The target is a VRR-NUC domain-containing protein, with the sequence: MSESKLQKKILDWLKENGCWVFKTVVCNRSGIPDVIGCTPKGRLFGIEVKYGSNKASQLQEYNLREIAKRGGIAILAYDLETVKKEISNE

The starting antibody Fv, with its heavy chain (HC) and light chain (LC) each numbered sequentially, is: VH: EVQLVESGGGLVQPGGSLRLSCVASGFTSDDAGYNWVRQAPGKGLEWLSYIDDLIGVKYYADSVKGRFTISRDNAKNSMYLQMNSLRAEDTAVYYCVRTDPPDFGDPDSVQEVSWGQGTLVTVSS VL: DIVMTQSPLSLPVTPGEPASISCRSSQSVLRDGLNELDWYLQKPGQSPQLLIYLASNRASGVPDRFSGSGSGTDFTLKISRVEAEDVGVYYCMQSRDPDTFGQGTRLEIK

All structures and binding outcomes here are computed rather than measured, and reflect a computational prediction of each variant's interface.

Round 1 combines HC Phe104→Lys, LC Asp32→Ser and LC Ser95→Gln, and the calculation strongly disfavors the set. In the starting design, HC Phe104 rests against the target's Leu59 and Tyr62. LC Asp32 also touches Leu59 and hydrogen-bonds to target Ser57, while LC Ser95 bonds to target Lys55 and Gln58. The variant cannot be placed reliably, so its contacts are unknown. Putting a charge against a hydrophobic patch is one plausible cost. The starting sequence remains the working design.

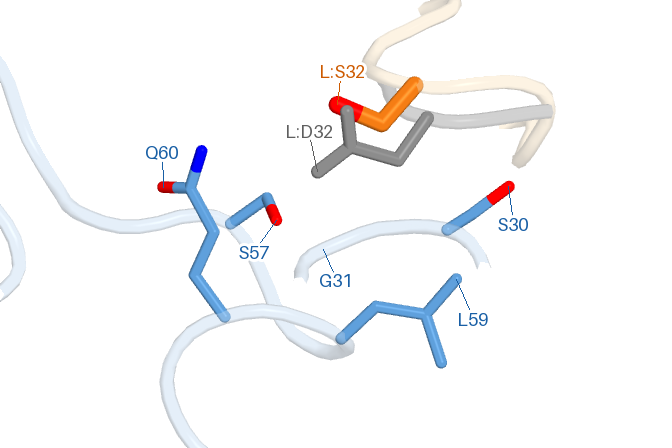
LC Asp32→Ser, overlaid on the earlier pose, with the old side chain gray, the new one orange, and target Ser30, Gly31, Ser57, Leu59 and Gln60 blue. Here and below, any dashes link polar atoms that lie close in one sampled model; a bond that most other predictions lack is treated as absent in the text.

Round 2 tries HC Ile55→Phe, and predicted binding stays about the same. In CDR-H2, the isoleucine lies against Glu61, Leu64 and Arg65 on a target helix. The larger ring keeps Leu64 but trades the others for Ala74, Ile75 and Leu76. Meanwhile, HC Tyr50 loses its hydrogen bond to Glu61, and HC Asp52 its salt bridge to Arg65. New hydrophobic packing may simply offset the lost polar bonds. The edit is not kept.

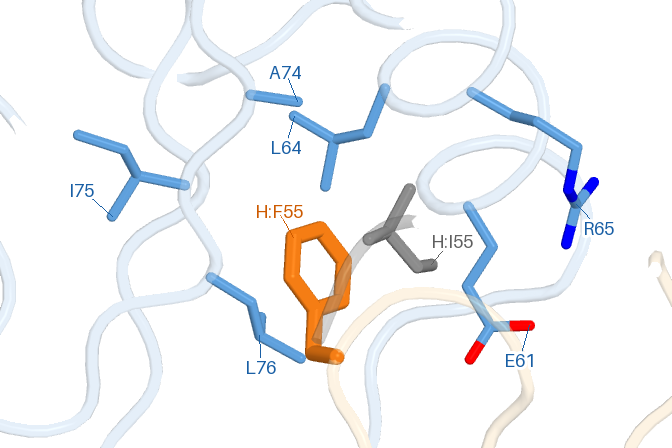
HC Ile55→Phe among target Glu61, Leu64, Arg65, Ala74, Ile75 and Leu76.

In round 3, LC Asp97→Asn leaves the modelled interaction essentially unchanged. The CDR-L3 aspartate only grazes target Ser53 and Lys55, whereas asparagine settles against Asn54 and Lys55 and hydrogen-bonds to the Lys55 backbone. A surface hydrogen bond often just replaces one with water, which may be why it earns nothing here. The working design keeps aspartate.

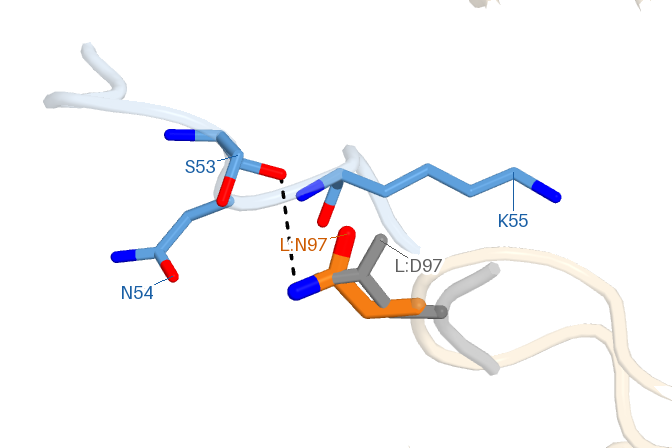
LC Asp97→Asn beside target Ser53, Asn54 and Lys55.

Round 4 brings HC Ile55→Val, LC Leu34→Phe and LC Leu54→Gln, which together are predicted to impair binding. Valine gives up the isoleucine's packing on the target helix and only brushes Ala74 and Leu76. HC Asp52 also loses its salt bridge to target Arg65. The LC contacts change little: position 34 still meets target Leu59, and position 54 hardly reaches Gln58. The shorter HC side chain is thus a reasonable suspect, though it is not tested alone. All three edits are dropped.

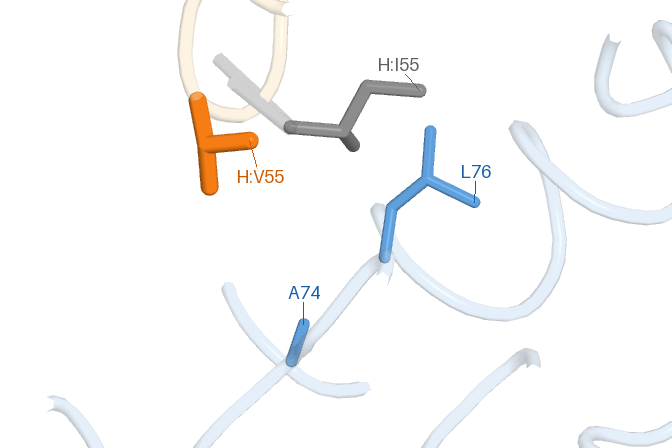
HC Ile55→Val near target Ala74 and Leu76, with the old binder overlaid on the new pose.

Round 5 makes the single edit LC Asp99→Asn, and the calculation shows no clear preference. A salt bridge from CDR-L3 to target Lys55 becomes a hydrogen bond, and the backbone of LC Pro98 gains a bond to the same lysine. A neutral polar partner therefore seems sufficient here. The working design stays as it is.

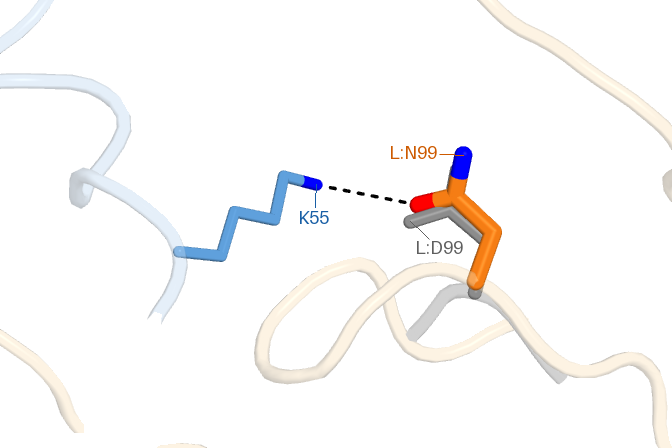
LC Asp99→Asn next to target Lys55.

With HC Asp31→Glu, HC Leu54→Phe and LC Asp32→Arg in round 6, the modelled interaction gets much weaker. Beforehand, HC Asp31 forms a salt bridge with target Lys69, and HC Leu54 covers Arg65, Ala68 and Lys69. No dependable pose emerges afterward. The most drastic chemical change is at LC 32, where a long cation may fit poorly into the short aspartate's place by target Ser57. The set is discarded.

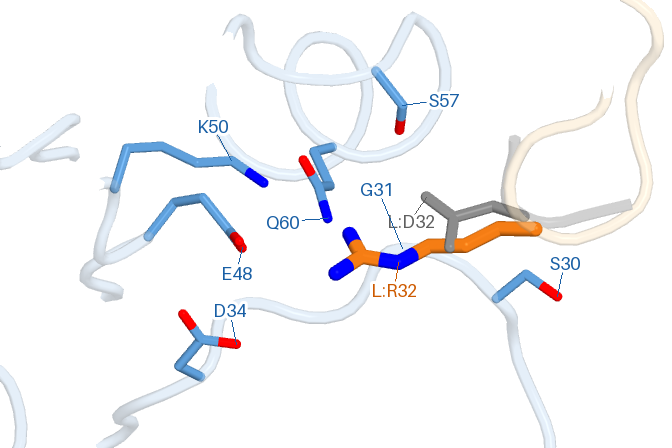
LC Asp32→Arg, superimposed on the earlier pose, with target residues including Asp34, Glu48, Lys50, Ser57 and Gln60.

Round 7 tests HC Pro102→Gly, HC Phe104→Tyr and LC Arg31→Gln, and the combination is disfavored by the calculation. Tyrosine preserves the packing against target Leu59 and Tyr62 and adds a hydrogen bond to Gln58. Glutamine stays against target Ser57, shedding both the arginine's bond to the Lys55 backbone and its like-charge encounter with Lys50. HC 102 only skims Tyr62 in either form. These mixed changes do not clearly explain the loss, although glycine might loosen CDR-H3. Nothing is carried forward.

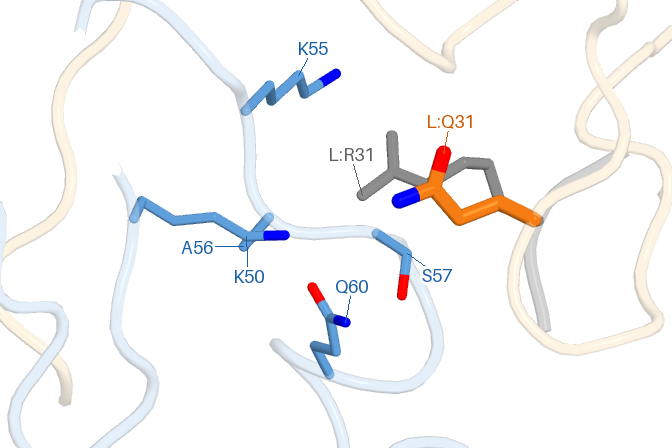
LC Arg31→Gln with target Lys50, Lys55, Ala56, Ser57 and Gln60.

In round 8, LC Leu54→Arg, LC Ser95→Ala and LC Arg96→Lys are predicted to impair binding severely. Of the original residues, only Ser95 is well engaged, bonding to target Gln58 and, through its backbone, to Lys55. Alanine removes its hydroxyl, which could matter. However, the variant's placement is too uncertain to separate that from the changes at the two peripheral positions. The working design is unchanged.

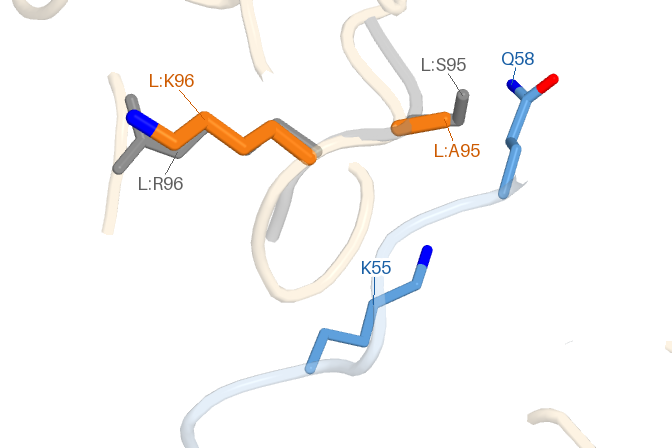
LC Ser95→Ala and LC Arg96→Lys near target Lys55 and Gln58.

Round 9 joins HC Ile55→Thr, HC Phe104→Tyr and LC Asp32→Thr, and the modelled interaction weakens sharply. There is no trustworthy new pose to inspect. At HC 55, threonine brings a smaller, more polar side chain to the contact with target Leu64, and at LC 32 it removes the carboxylate beside target Ser57. Either could contribute, as could the tyrosine, although round 7 shows that it can be accommodated. None is retained.

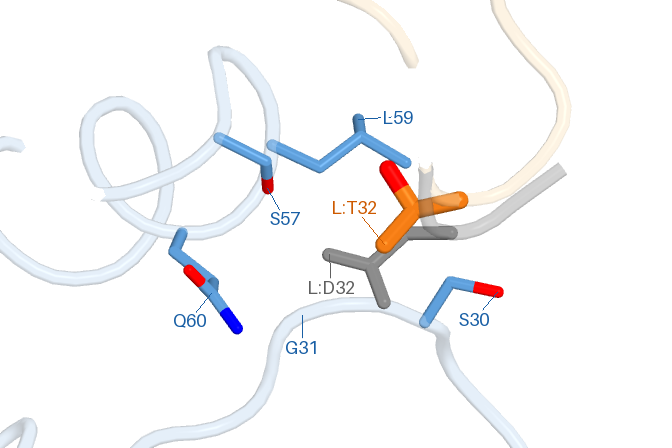
LC Asp32→Thr with target Ser30, Gly31, Ser57, Leu59 and Gln60.

Round 10 introduces HC Asp52→Pro, HC Tyr59→Pro and HC Phe104→Tyr, a set heavily disfavored by the calculation. In the working design, Asp52 pairs with target Arg65, while Tyr59 leans on target Lys55 and bonds to the Ala56 backbone. The model finds no convincing arrangement for the variant. Proline restricts the backbone and lacks an amide hydrogen, so two of them may distort CDR-H2 as well as remove those contacts. The edits are set aside.

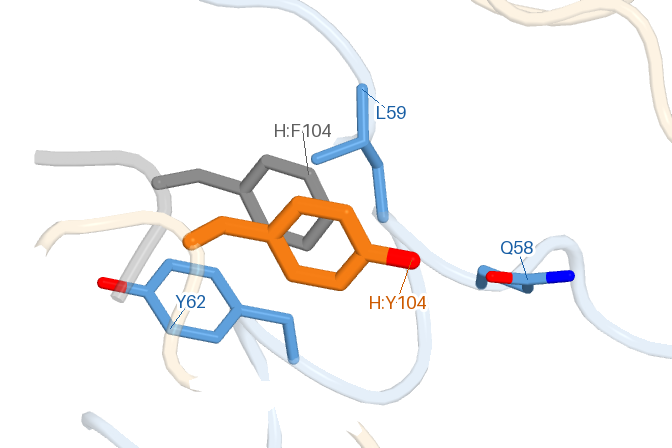
HC Phe104→Tyr beside target Gln58, Leu59 and Tyr62.

Round 11 applies HC Asp31→Arg, HC Leu54→Lys and HC Tyr59→Phe, and predicted binding falls steeply. The first two edits put positive charges where the old residues meet target Lys69 and Arg65, so repulsion is a plausible cause. The third removes the hydroxyl that can bond to the target's Ala56 backbone. With the new pose unresolved, both explanations remain inferences, and the working design stands.

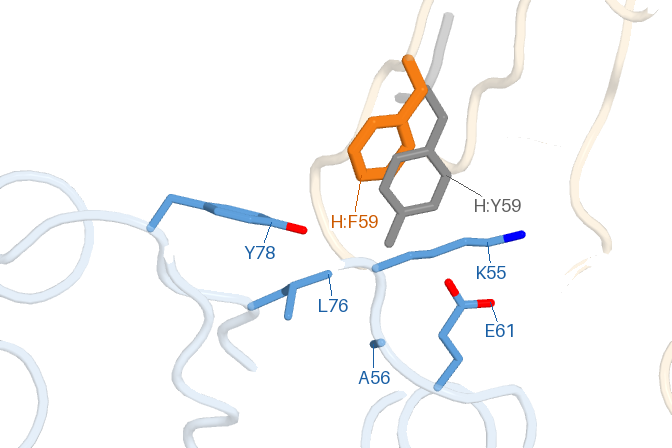
HC Tyr59→Phe among target Lys55, Ala56, Glu61, Leu76 and Tyr78.

For round 12, the edits are HC Asp52→Tyr, HC Tyr59→Thr and LC Asp32→Phe, and the modelled interaction gets weaker. Bulky rings replace the aspartates that bond to target Arg65 and Ser57, and a short side chain replaces the ring against Lys55. Poorer shape and polar matching are conceivable, but the variant has no reliable pose in which to check. It is not adopted.

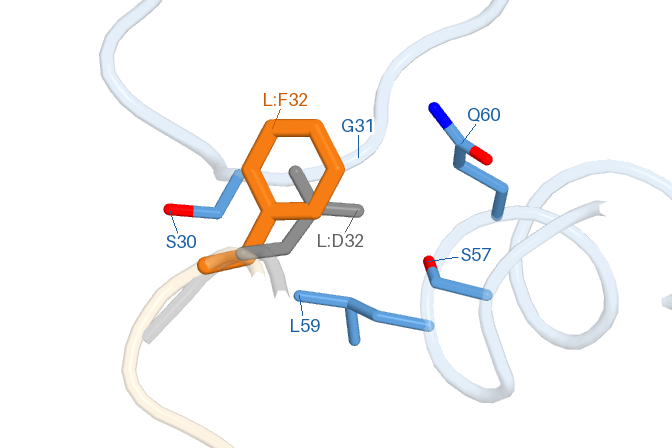
LC Asp32→Phe with target Ser30, Gly31, Ser57, Leu59 and Gln60.

Round 13 combines HC Ile55→Phe, HC Tyr59→His and LC Asp97→Asn, which together are predicted to improve binding. Phe55 again reaches target Leu64, Ala74, Ile75 and Leu76, and the HC Asp52 salt bridge again disappears. Histidine gives up the tyrosine's bond to target Ala56 but keeps Lys55 and gains packing against Tyr78. Asn97 only brushes the target loop from Ser53 to Lys55.

Since the phenylalanine and asparagine each make little difference alone, the gain may come from histidine or from the edits acting together. All three enter the working design.

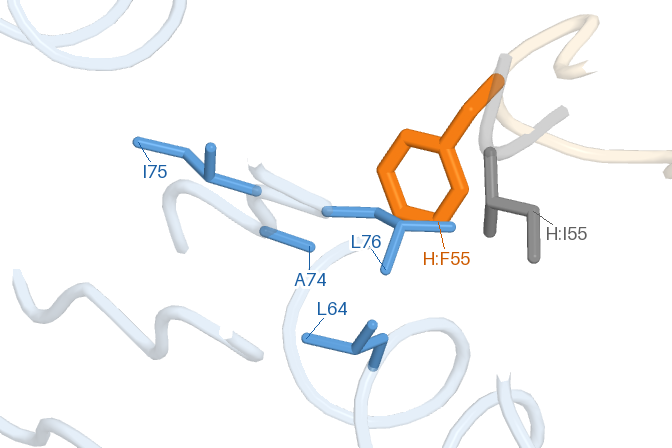
HC Ile55→Phe with target Leu64, Ala74, Ile75 and Leu76, the old binder superimposed on the new pose.

Round 14 tests HC Leu54→Phe, HC Pro102→Ile and LC Asp99→Asn, and the calculation favors them over the updated working design. HC Leu54 by now lies against only target Arg65, whereas phenylalanine spans Arg65 and Ala68. Ile102 lightly touches target Gln58, Tyr62 and Arg65, and Asn99 again exchanges the Lys55 salt bridge for a hydrogen bond.

Nearby, HC Phe55 gains contact with target Glu61, and HC Pro101 with Arg65, while HC Asp31 loses its salt bridges to Arg65 and Lys69. Broader packing along the helix may outweigh those exposed charge pairs, though no single edit can be credited. All three are carried forward.

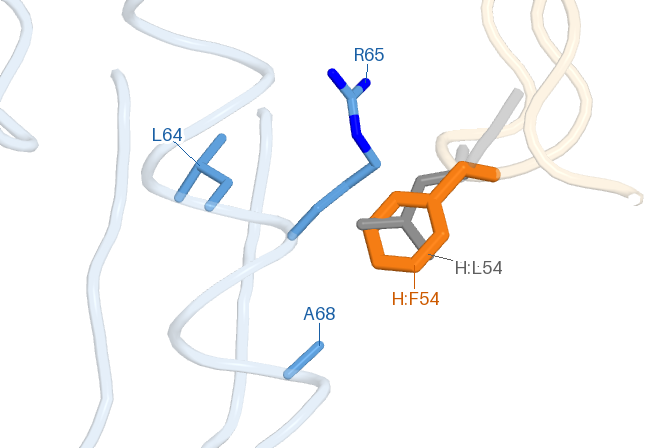
HC Leu54→Phe beside target Leu64, Arg65 and Ala68.

In round 15, LC Arg31→Ala makes the modelled interaction stronger. This CDR-L1 arginine lies against target Ser57 and bonds to the Lys55 backbone, but it also holds a positive charge near Lys50. Alanine scarcely reaches Ser57. With the long side chain gone, LC Asp32 gains contact with target Gly31, and LC Arg96 takes over the bond to the Lys55 backbone.

Arg96 now sits near Lys50 itself, so charge relief alone is an incomplete explanation. More room for the neighbors is a plausible reading, and the larger glutamine of round 7, tested among other edits, brings no such rearrangement. Alanine joins the working design.

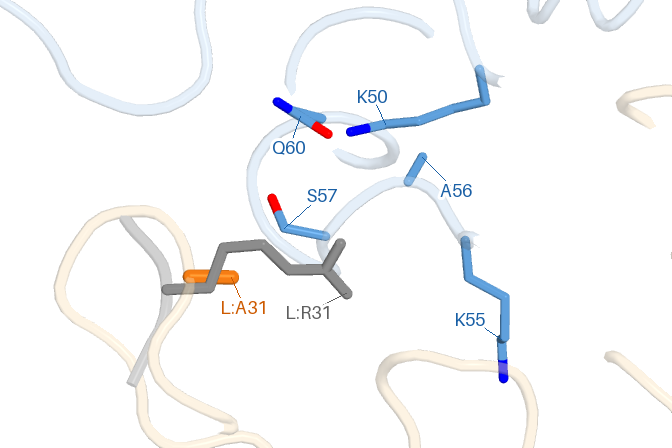
LC Arg31→Ala with target Lys50, Lys55, Ala56, Ser57 and Gln60.

Round 16 tries HC Gly105→Ser, with no appreciable effect on predicted binding. Both residues hydrogen-bond to target Tyr62 through the CDR-H3 backbone, so a small side chain appears to be tolerated without adding anything. Glycine stays.

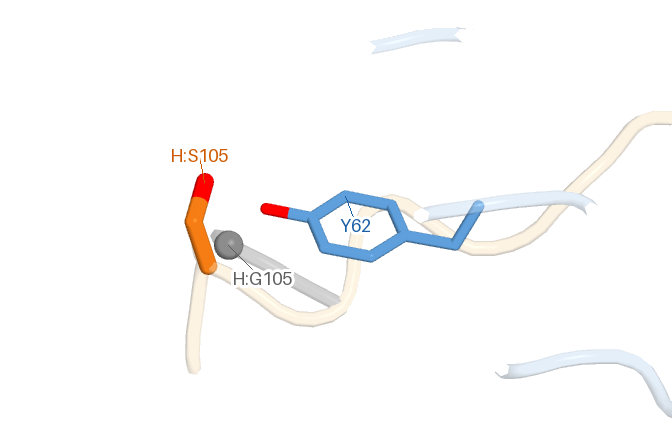
HC Gly105→Ser next to target Tyr62.

Round 17 makes HC Gln111→Met, LC Val29→Leu and LC Pro98→Leu, and the modelled interaction holds about level. HC 111 remains at the fringe of target Gln58, and LC 29 has no consistent target contact. Leu98 engages target Ser53 more closely than proline does, adding a hydrogen bond between their backbones, and LC Glu36 gains a bond to Gln58. However, HC His59 loses its packing against Ser53 and Lys55, which may cancel the gains. The edits are not kept.

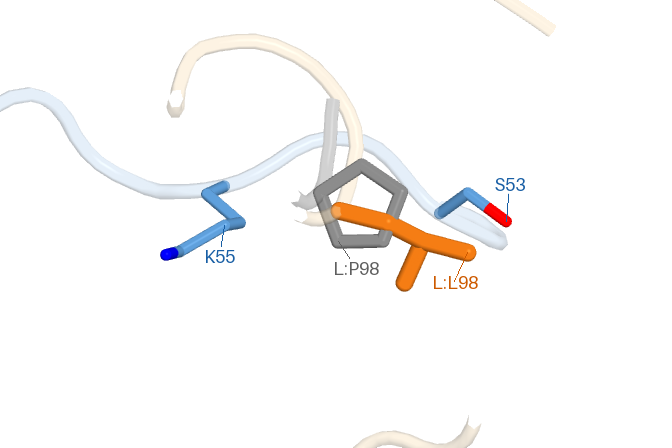
LC Pro98→Leu near target Ser53 and Lys55.

The best design overall is the working design from round 15, which is predicted to bind far better than the start and has a confidently modelled interface. It carries HC Leu54→Phe, Ile55→Phe, Tyr59→His and Pro102→Ile, together with LC Arg31→Ala, Asp97→Asn and Asp99→Asn.

Its sequence is: VH: EVQLVESGGGLVQPGGSLRLSCVASGFTSDDAGYNWVRQAPGKGLEWLSYIDDFFGVKHYADSVKGRFTISRDNAKNSMYLQMNSLRAEDTAVYYCVRTDPIDFGDPDSVQEVSWGQGTLVTVSS VL: DIVMTQSPLSLPVTPGEPASISCRSSQSVLADGLNELDWYLQKPGQSPQLLIYLASNRASGVPDRFSGSGSGTDFTLKISRVEAEDVGVYYCMQSRNPNTFGQGTRLEIK

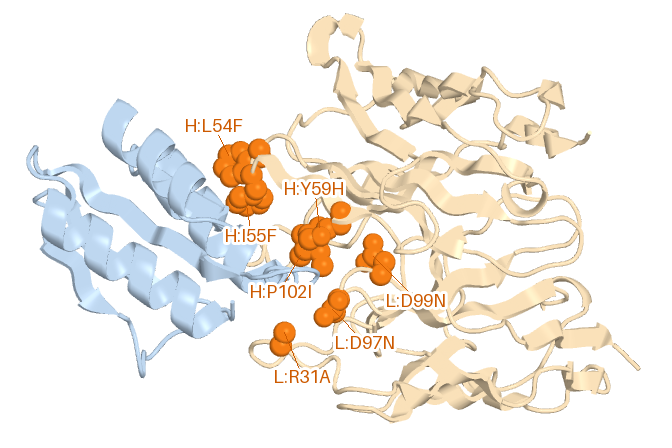
The whole final complex, with the target pale blue, the binder pale orange and the side chains that differ from the start as orange spheres.

Against this target, the predictions favor aromatic packing from the HC. Phe104 covers target Gln58, Leu59 and Tyr62, beside the backbone bond from HC Gly105. HC Phe54 and Phe55 together cover target Glu61, Leu64, Arg65, Ala68 and Leu76, and HC Val57 and His59 meet Tyr78. The new rings at HC 54, 55 and 59 are supported as parts of combinations, so they are best kept with their accompanying edits.

Along the target stretch from Ser53 to Gln60, the predictions favor hydrogen-bonding partners from the LC: Asp32 for Ser57 and Gln60, Glu36 for the Gln58 backbone, Asn97 for Asn54, and Arg96 and Asn99 for Lys55. That lysine does not appear to need a salt bridge from LC 99. At LC 31 they favor a small alanine, the only edit predicted to improve binding by itself.

They argue against positive charges at HC 31, 54 and 104, smaller side chains at HC 55, prolines in CDR-H2, and replacing LC Asp32 or Ser95. Each of these cautions comes from variants with several edits, so the cost of any one remains uncertain.